Client: The target is an SRPBCC family protein from Bacillaceae: MIRSKNVREIECYTFENEIEADIQLVFECLNDDEHVLKWNSLIIENISEVPKDEIKVGSTYISRQKFEKKVFEAKATYTKYTPPYKVAVETDTKEGISRTEYTLKEFDEGTILQVRVTLLPSNWYYKILTNLMKWSFKFIYDDQFKSFIDYVYDVQYERDVRG

The starting nanobody, numbered sequentially like the target, is: QVQLVESGGGSVQAGGSLRLSCAASGQTSSIIFMGWFRQAPGKEREGVAALFRGDGTTYYADSVKGRFTVSLDNAKNTVYLQMNSLKPEDTALYYCAAPRLVVAAAGGVSFYDYWGQGTQVTVSA

Predicted complex (target, then binder):
């Protein structure tokens, strides 16, 4: 994979929110497929060749995703992995190199989740398109992370009731 | 689903004009950006012009600025490409595209593009 020196990364989305849940629970919901498949409506399955406890920088997985009755696959590579604090992945696509970084920080009443999504566009068309679509990114990602936060609270409630 | 149908291609002498049309049908309410691409034999497909439906902002490749104009008829869901002062290097198969944003929280940003069949433009010296 070769990146063009003449193209700058575009910041597609940023998010920061306080979640009133323990950092281990938030990270578990964000990173474990049994949870991800429940809160993220686009992901059908994630296929990894390594066990969860062997994930490291450079590990890869295939994410199978559904949109408008079509299924597509994306190969993701971990570029940062320091549980429960940081996970970053990148995907090489026809649009360019897309990167997603999650940062989790503890605070007195829970967890601060920070999300940063970028694209290094492969050509001028995707550069323009990506910049124009920023409000669409915000709408879509805000909805996904609202669902994520709701899911975290559902799991927390279920665990409190059982235990 | 969205279908895109291009029309208006043909042969013209240098200095001439052509107008391409791209009609969108199906679930078009989700299309917010429409663009034109072209591909000459032996070359990679390149972006030519694009239009953002939200505010009507238009974009052009440097090679066509001042000669090509993209416009939209929202009532017909049709984007047009007016090509003036055509040059032999404009010879290509012209495609309409309408990207849909596909967002994978773990995998980053991707687009699912709808494409038309293409319409041939040939400009003779």
């Amino acid at each position: 994979m070769i990146r063009s020196k003449n193209v700058r990364e575009i910041e597609c989305y940023t998010f920061e929110n306080e979640i009133e849940a323990d950092i281990q629970l938030v990270f578990e919901c964000l990173n474990d497929d049994e949870h991800v498949l429940k809160w993220n409506s686009l992901i059908i399955e994630n296929i990894s060749e390594v066990p969860k406890d062997e994930i490291k920088v450079g590990s890869t997985y295939i994410s199978r995703q559904k949109f408008e009755k079509k299924v597509f696959e994306a190969k993701a590579t971990y570029t940062k992995y320091t549980p429960p604090y940081k996970v970053a992945v990148e995907t090489d696509t026809k649009e360019g190199i897309s990167r997603t970084e999650y940062t989790l920080k503890e605070f007195d009443e829970g967890t601060i989740l920070q999300v940063r999504v970028t694209l290094l566009p492969s050509n001028w068309y995707y550069k323009i398109l990506t910049n124009l679509m920023k409000w669409s990114f915000k709408f879509i990602y805000d909805d996904q992370f609202k669902s994520f936060i709701d899911y975290v609270y559902d799991v927390q409630y279920e665990r409190d009731v059982r235990g | 689903q969205v279908q895109l149908v291009e029309s208006g291609g043909g042969s013209v002498q240098a200095g001439g004009s052509l107008r391409l049309s791209c009609a969108a049908s199906g679930q078009t309410s989700s299309i917010i950006f429409m663009g034109w691409f072209r591909q000459a034999p032996g070359k990679e497909r390149e972006g030519v012009a694009a239009l953002f439906r939200g505010d009507g902002t238009t974009y052009y490749a440097d090679s066509v600025k001042g000669r090509f104009t993209v416009s939209l008829d929202n009532a017909k869901n049709t984007v047009y490409l007016q090509m003036n002062s055509l040059k032999p290097e404009d010879t290509a198969l012209y495609y309409c595209a309408a990207p849909r944003l596909v967002v994978a929280a773990a995998g980053g940003v991707s687009f699912y593009d709808y494409w038309g069949q293409g319409t041939q433009v040939t400009v003779s010296a």

Consultant: All the structures and binding effects I describe come from computer predictions, not laboratory measurements.

Client: Describe the change in predicted affinity from F111K+D113F.

Consultant: Predicted affinity falls. These CDR3 replacements swap an aromatic ring for a positive charge and an acid for a ring. Neither sequence docks convincingly, so no contact explains the drop.

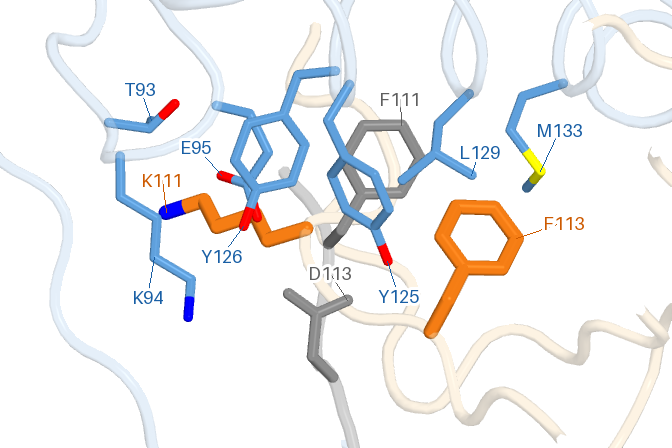
F111K+D113F near target Lys94, Glu95 and Tyr126, with old side chains gray, new ones orange and target residues blue. The close-ups each come from a single predicted structure, whose polar contacts are dashed; the discussion ignores those that don't recur across predictions.

Client: Is complex formation favoured or disfavoured by R100Y+Y114R?

Consultant: Neither, in the model. Arginine and tyrosine trade places within CDR3, preserving net charge, and the placement stays uncertain. The parent sequence is unchanged.

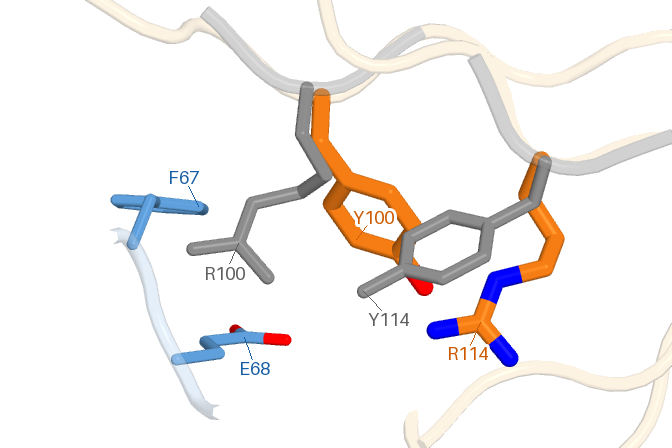
R100Y+Y114R with target Phe67 and Glu68.

Client: How does the G108S+F111G mutant bind compared with the parent sequence?

Consultant: More weakly, by prediction. There is no reliable pose to inspect, though both mutants that remove the nanobody's Phe111 ring fare worse, which hints that it matters.

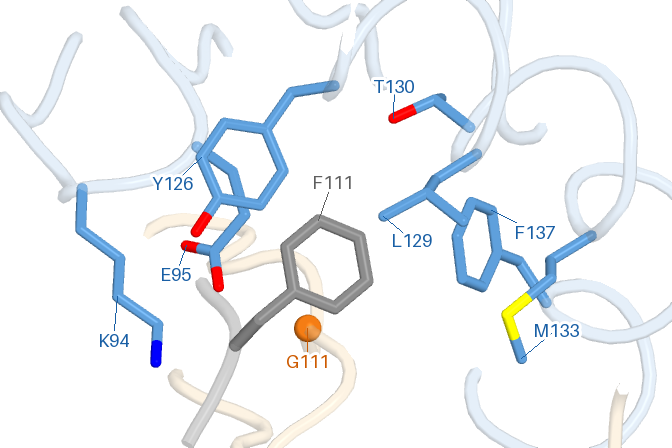
F111G with target Tyr126, Leu129 and Met133.

Client: If we make V102Y+A105I, do we lose affinity?

Consultant: No, predicted affinity is roughly kept. The extra bulk in CDR3 brings no defined binding mode, and neither replacement is adopted.

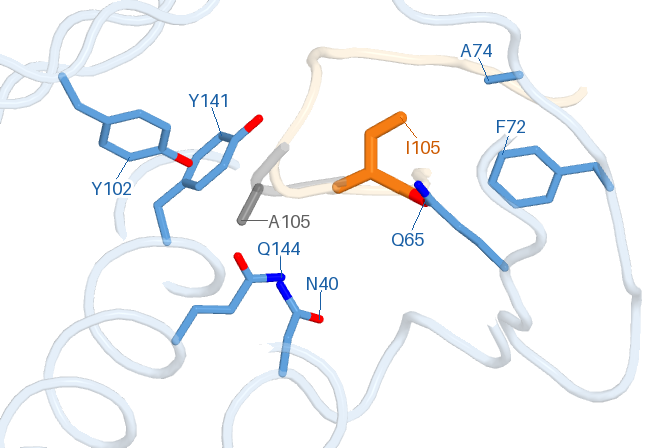
A105I with target Gln65, Phe72 and Tyr141.

Client: Tighter or looser binding after L101K+A104Q?

Consultant: Neither, really, as modelled. CDR3 becomes more polar but still finds no definite site, so we keep the starting sequence.

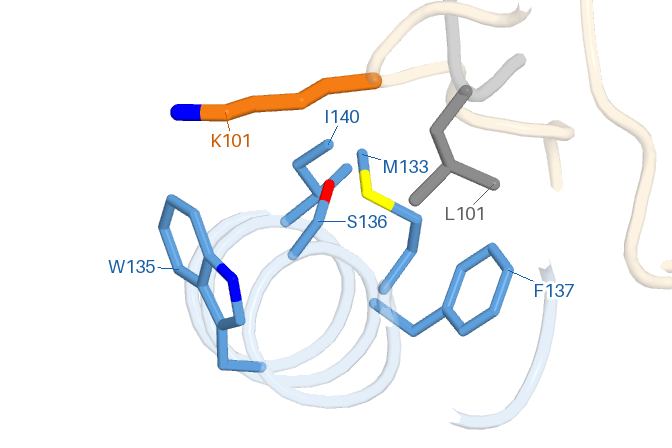
L101K with target Met133, Ser136 and Phe137.

Client: Any binding benefit from S30H+V103A+A106G?

Consultant: Yes, a predicted benefit, and this becomes the parent sequence. A credible pose emerges, with the nanobody's Ala103 against target Tyr141 and its backbone hydrogen-bonded to Gln144. The backbone of CDR3 Gly106 bonds to target Tyr61 and Tyr102, while His30 in CDR1 makes no lasting contact. Smaller side chains may let the loop approach closely, but no replacement is tested alone.

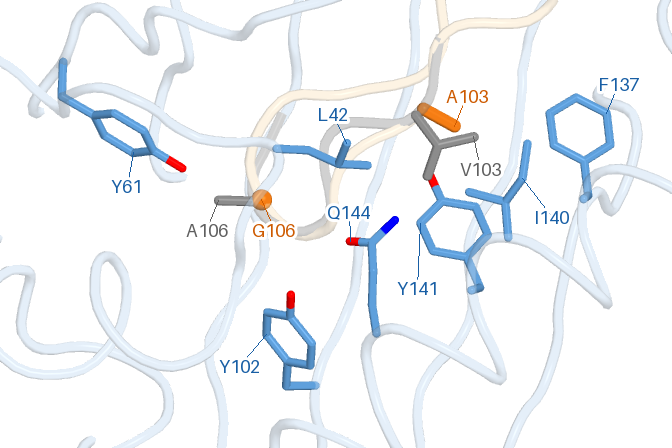
V103A+A106G with target Tyr61, Tyr102, Tyr141 and Gln144.

Client: What happens to predicted affinity with F52Y+Y114G?

Consultant: It falls. In CDR2, Tyr52 rests on target Leu132 just as phenylalanine does. Glycine at CDR3 position 114, however, gives up the tyrosine's hydrogen bond to target Glu68. That may contribute, and a new contact between nanobody Phe111 and target Thr130 does not compensate.

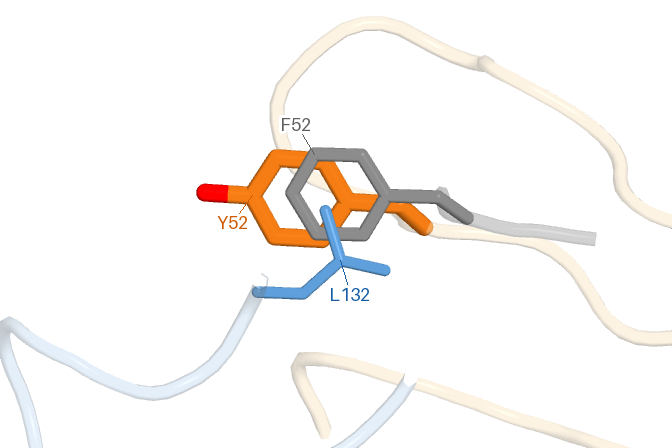
F52Y with target Leu132.

Client: Does L101A+F111W favour or disfavour the complex?

Consultant: It is strongly favoured in the prediction, and both replacements are carried forward. The nanobody's Phe111 lies against target Glu95, Tyr126, Leu129 and Met133. Tryptophan keeps these, reaches Thr130 and Phe137, and hydrogen-bonds to Thr130, so a larger ring with an NH donor seems well suited here.

Meanwhile, nanobody position 101 retreats from target Met133, Ser136 and Ile140, touching only Phe137. Shrinking it may make room for the tryptophan, although their contributions cannot be separated.

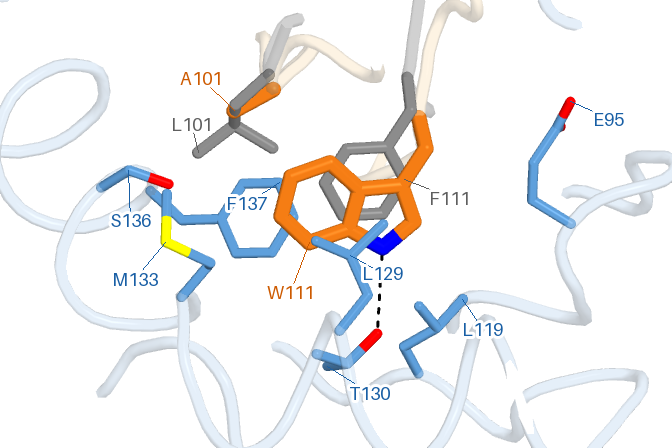
L101A+F111W with target Thr130, Met133 and Phe137.

Client: Compare F52H+Y59W+V109I with the parent sequence.

Consultant: It is predicted to bind far more weakly, and the pose becomes unreliable. In the parent, CDR2 Phe52 and Tyr59 cover target Leu132, with Tyr59 also on Ile128. CDR3 Val109 nestles among target Cys12, Val117, Leu119, Phe137 and Tyr141. Added polarity or bulk could upset these largely hydrophobic contacts.

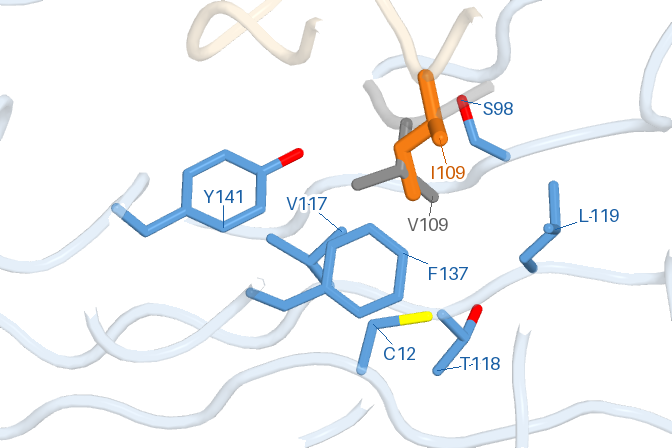
V109I with target Cys12, Val117, Leu119 and Phe137.

Client: Would G35Y+G106R cost us affinity?

Consultant: Yes, predicted affinity falls sharply. CDR1 position 35 only grazes the target either way. The nanobody's Arg106 gains a salt bridge to target Asp33 and hydrogen bonds to Asn31 and Tyr78, but loses the backbone bond to Tyr102. Nanobody Ala50 also leaves target Tyr125. The new polar contacts may not repay the cost of fitting large side chains where glycines sit.

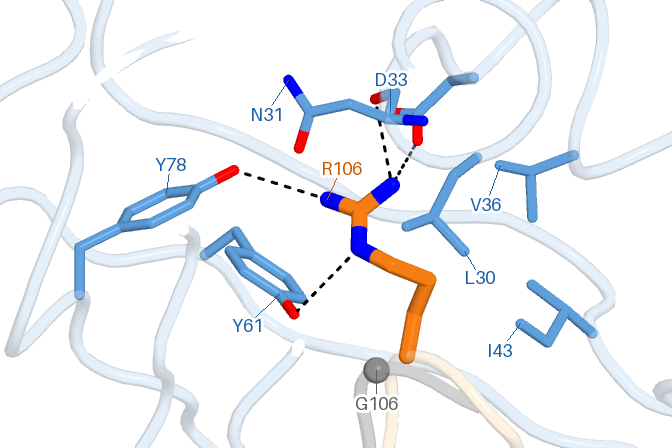
G106R with target Asn31, Asp33, Tyr61 and Tyr78.

Client: Is binding tighter or looser with H30S+I32Y?

Consultant: Tighter, as computed, making this the parent sequence. Nanobody position 30 returns to serine, still without a stable contact. In CDR1, Tyr32 meets the same target residues as isoleucine, Met133 and Trp135, and its flat ring may cover them better. CDR3 contacts also shift: Ala105 gains backbone bonds to target Gln65 and Thr91, while Ala103 loses its bond to Gln144.

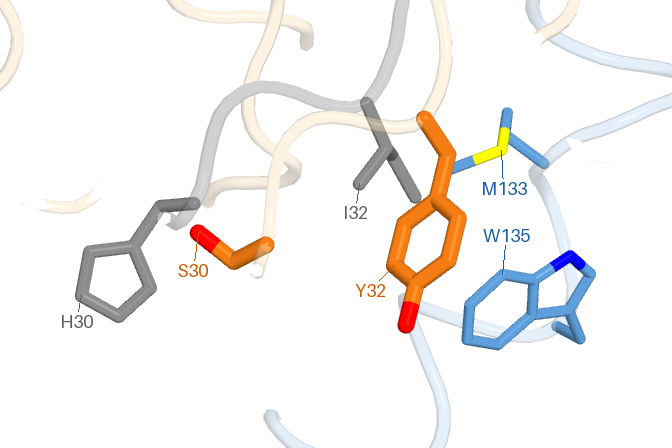
H30S+I32Y with target Met133 and Trp135.

Client: Does F52V+A101Y offer any benefit?

Consultant: None. It is a major predicted liability, leaving no trustworthy pose. Valine removes the nanobody ring lying on target Leu132 and Met133, and tyrosine probably crowds the spot where nanobody Ala101 meets target Ser136 and Phe137. Either could be responsible.

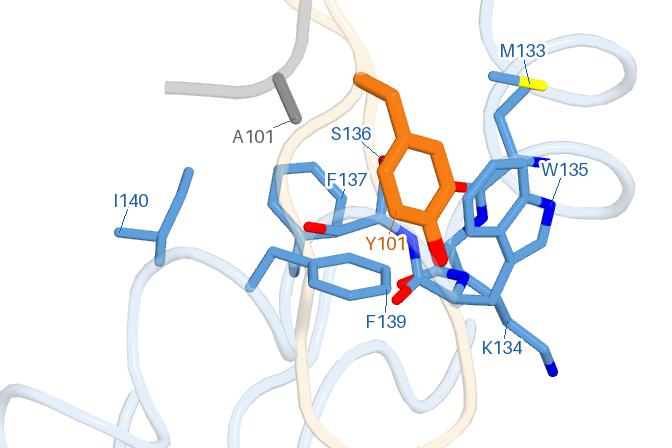
A101Y laid onto the parent's pose, with target Met133, Ser136 and Phe137.

Client: Describe the predicted affinity change from V109I+Y112I.

Consultant: It drops steeply. The nanobody's Ile109 stays in its pocket, trading target Val117 for Leu119 and Tyr141. Next along CDR3, replacing Tyr112 costs the contact with target Phe67 and the hydrogen bond to Lys70, though packing on Lys70 and Phe72 remains. Nanobody Ala105 loses both backbone bonds too, suggesting that the loop sits differently.

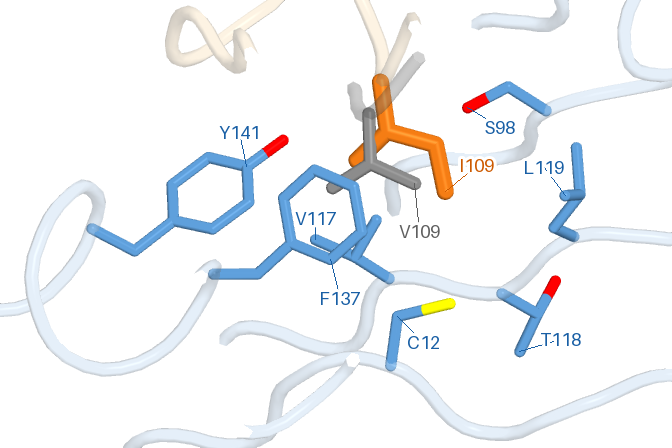
V109I with target Cys12, Val117, Leu119 and Tyr141.

Client: Is the complex favoured or disfavoured by A50S+Y59L?

Consultant: Heavily disfavoured in the model, with no dependable pose. In the parent's CDR2, Ala50 touches target Tyr125, and Tyr59 spans Ile128 and Leu132. A hydroxyl at the former and a missing ring at the latter plausibly spoil the fit against this nonpolar helical surface.

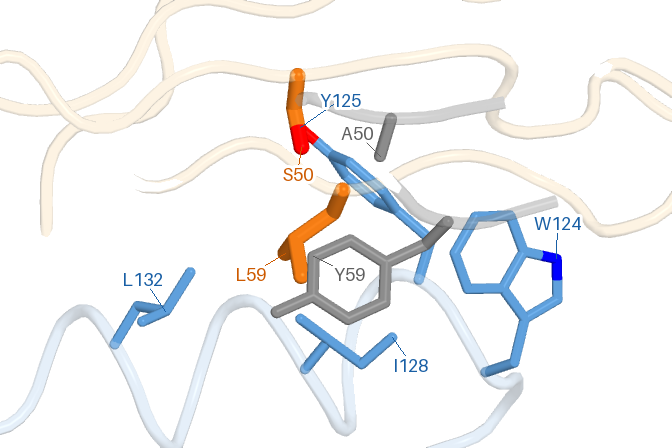
A50S+Y59L with target Tyr125, Ile128 and Leu132.

Client: How does V109P+W111F+Y112D bind relative to the parent sequence?

Consultant: Much more weakly, the prediction says. The nanobody's Pro109 loses target Val117 and the backbone bond to Ser98. Its Phe111 keeps the tryptophan's packing partners but cannot hydrogen-bond to Thr130. Its Asp112 forms a salt bridge with target Lys70 yet abandons Phe67. One new charge pair apparently cannot offset these losses.

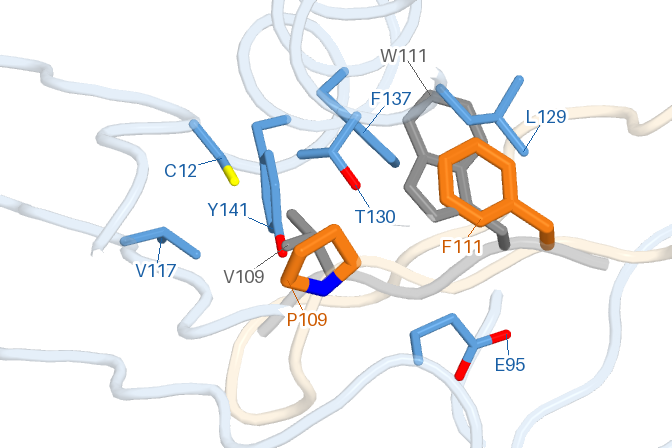
V109P+W111F with target Cys12, Val117, Thr130 and Phe137.

Client: If we make V109P+Y112E, is affinity lost?

Consultant: Yes, the predicted loss is large, even with nanobody Trp111 intact. Here Pro109 retains the valine's contacts, which casts suspicion on Glu112 without proving it responsible. That glutamate pairs with target Lys70, but loses Phe67 and sits near the like-charged Glu95.

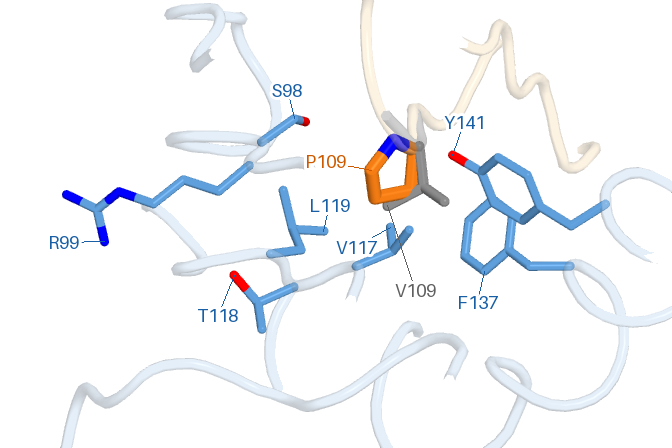
V109P with target Ser98, Val117 and Phe137.

Client: Tighter or looser after A105G+W111F?

Consultant: Far looser, as modelled. The nanobody's Phe111 again lacks the hydrogen bond to target Thr130. Gly105 loses alanine's backbone bonds to target Gln65 and Thr91 and merely brushes Asn40 and Ile43, while nanobody Gly106 lets go of target Tyr102. Another glycine may leave this stretch too flexible.

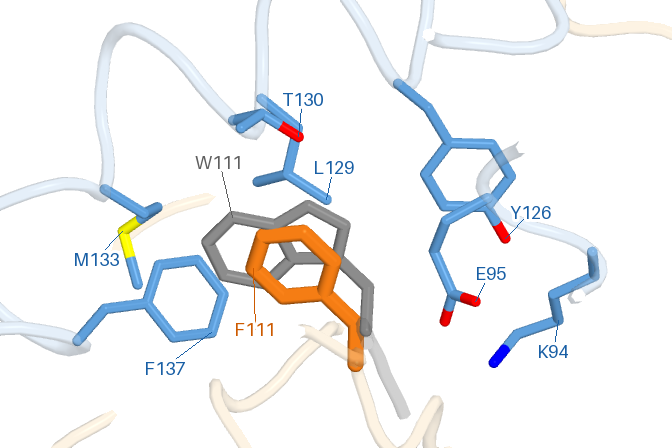
W111F with target Glu95, Tyr126, Thr130 and Met133.

Client: Any gain from F52Y+G106T?

Consultant: No, it is a predicted liability. The nanobody's Tyr52 keeps target Leu132 and Met133, so its contacts reveal no fault. Thr106 holds the backbone bond to target Tyr61 but loses Tyr102, and its neighbours Ala105 and Gly107 lose bonds to target Gln65, Thr91 and Thr100. A branched side chain may distort this tight stretch.

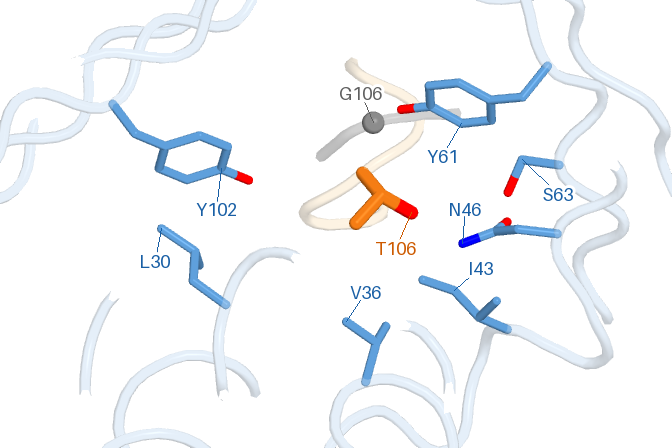
G106T with target Tyr61, Ser63 and Tyr102.

Client: Which design comes out best?

Consultant: The one carrying I32Y+L101A+V103A+A106G+F111W, which has a confidently modelled interface and far better predicted binding than the start: QVQLVESGGGSVQAGGSLRLSCAASGQTSSIYFMGWFRQAPGKEREGVAALFRGDGTTYYADSVKGRFTVSLDNAKNTVYLQMNSLKPEDTALYYCAAPRAVAAAGGGVSWYDYWGQGTQVTVSA

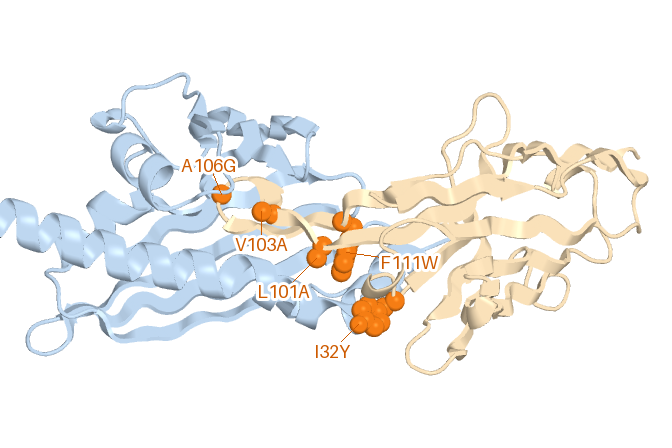
The final complex, with the target pale blue, the nanobody pale orange and side chains that differ from the start as orange spheres.

Client: What does this target want from a binder?

Consultant: The predictions favour a CDR3 that comes close through small residues, though every inference rests on combined replacements. They prefer alanine at nanobody positions 101, 103 and 105 and glycine at 106, with the backbone from 104 to 108 bonding to target Tyr61, Gln65, Thr91, Thr100, Tyr102 and Tyr141.

Larger CDR3 side chains then anchor it. Val109 sits by target Cys12, Val117 and Phe137. Trp111 packs on the target's helical surface and bonds to Thr130. Tyr112 covers target Phe67, Lys70 and Phe72, and Tyr114 bonds to Glu68. Outside CDR3, the nanobody's aromatic Tyr32, Phe33, Phe52 and Tyr59, with little Ala50, cover the hydrophobic target surface from Tyr125 to Trp135.

The predictions argue against bulk at nanobody positions 101 and 106, glycine at 105, shrinking Trp111 and altering Val109 or the CDR2 contacts. They also discourage trading Gly106 or Tyr112 for a charged residue, even when it makes a salt bridge.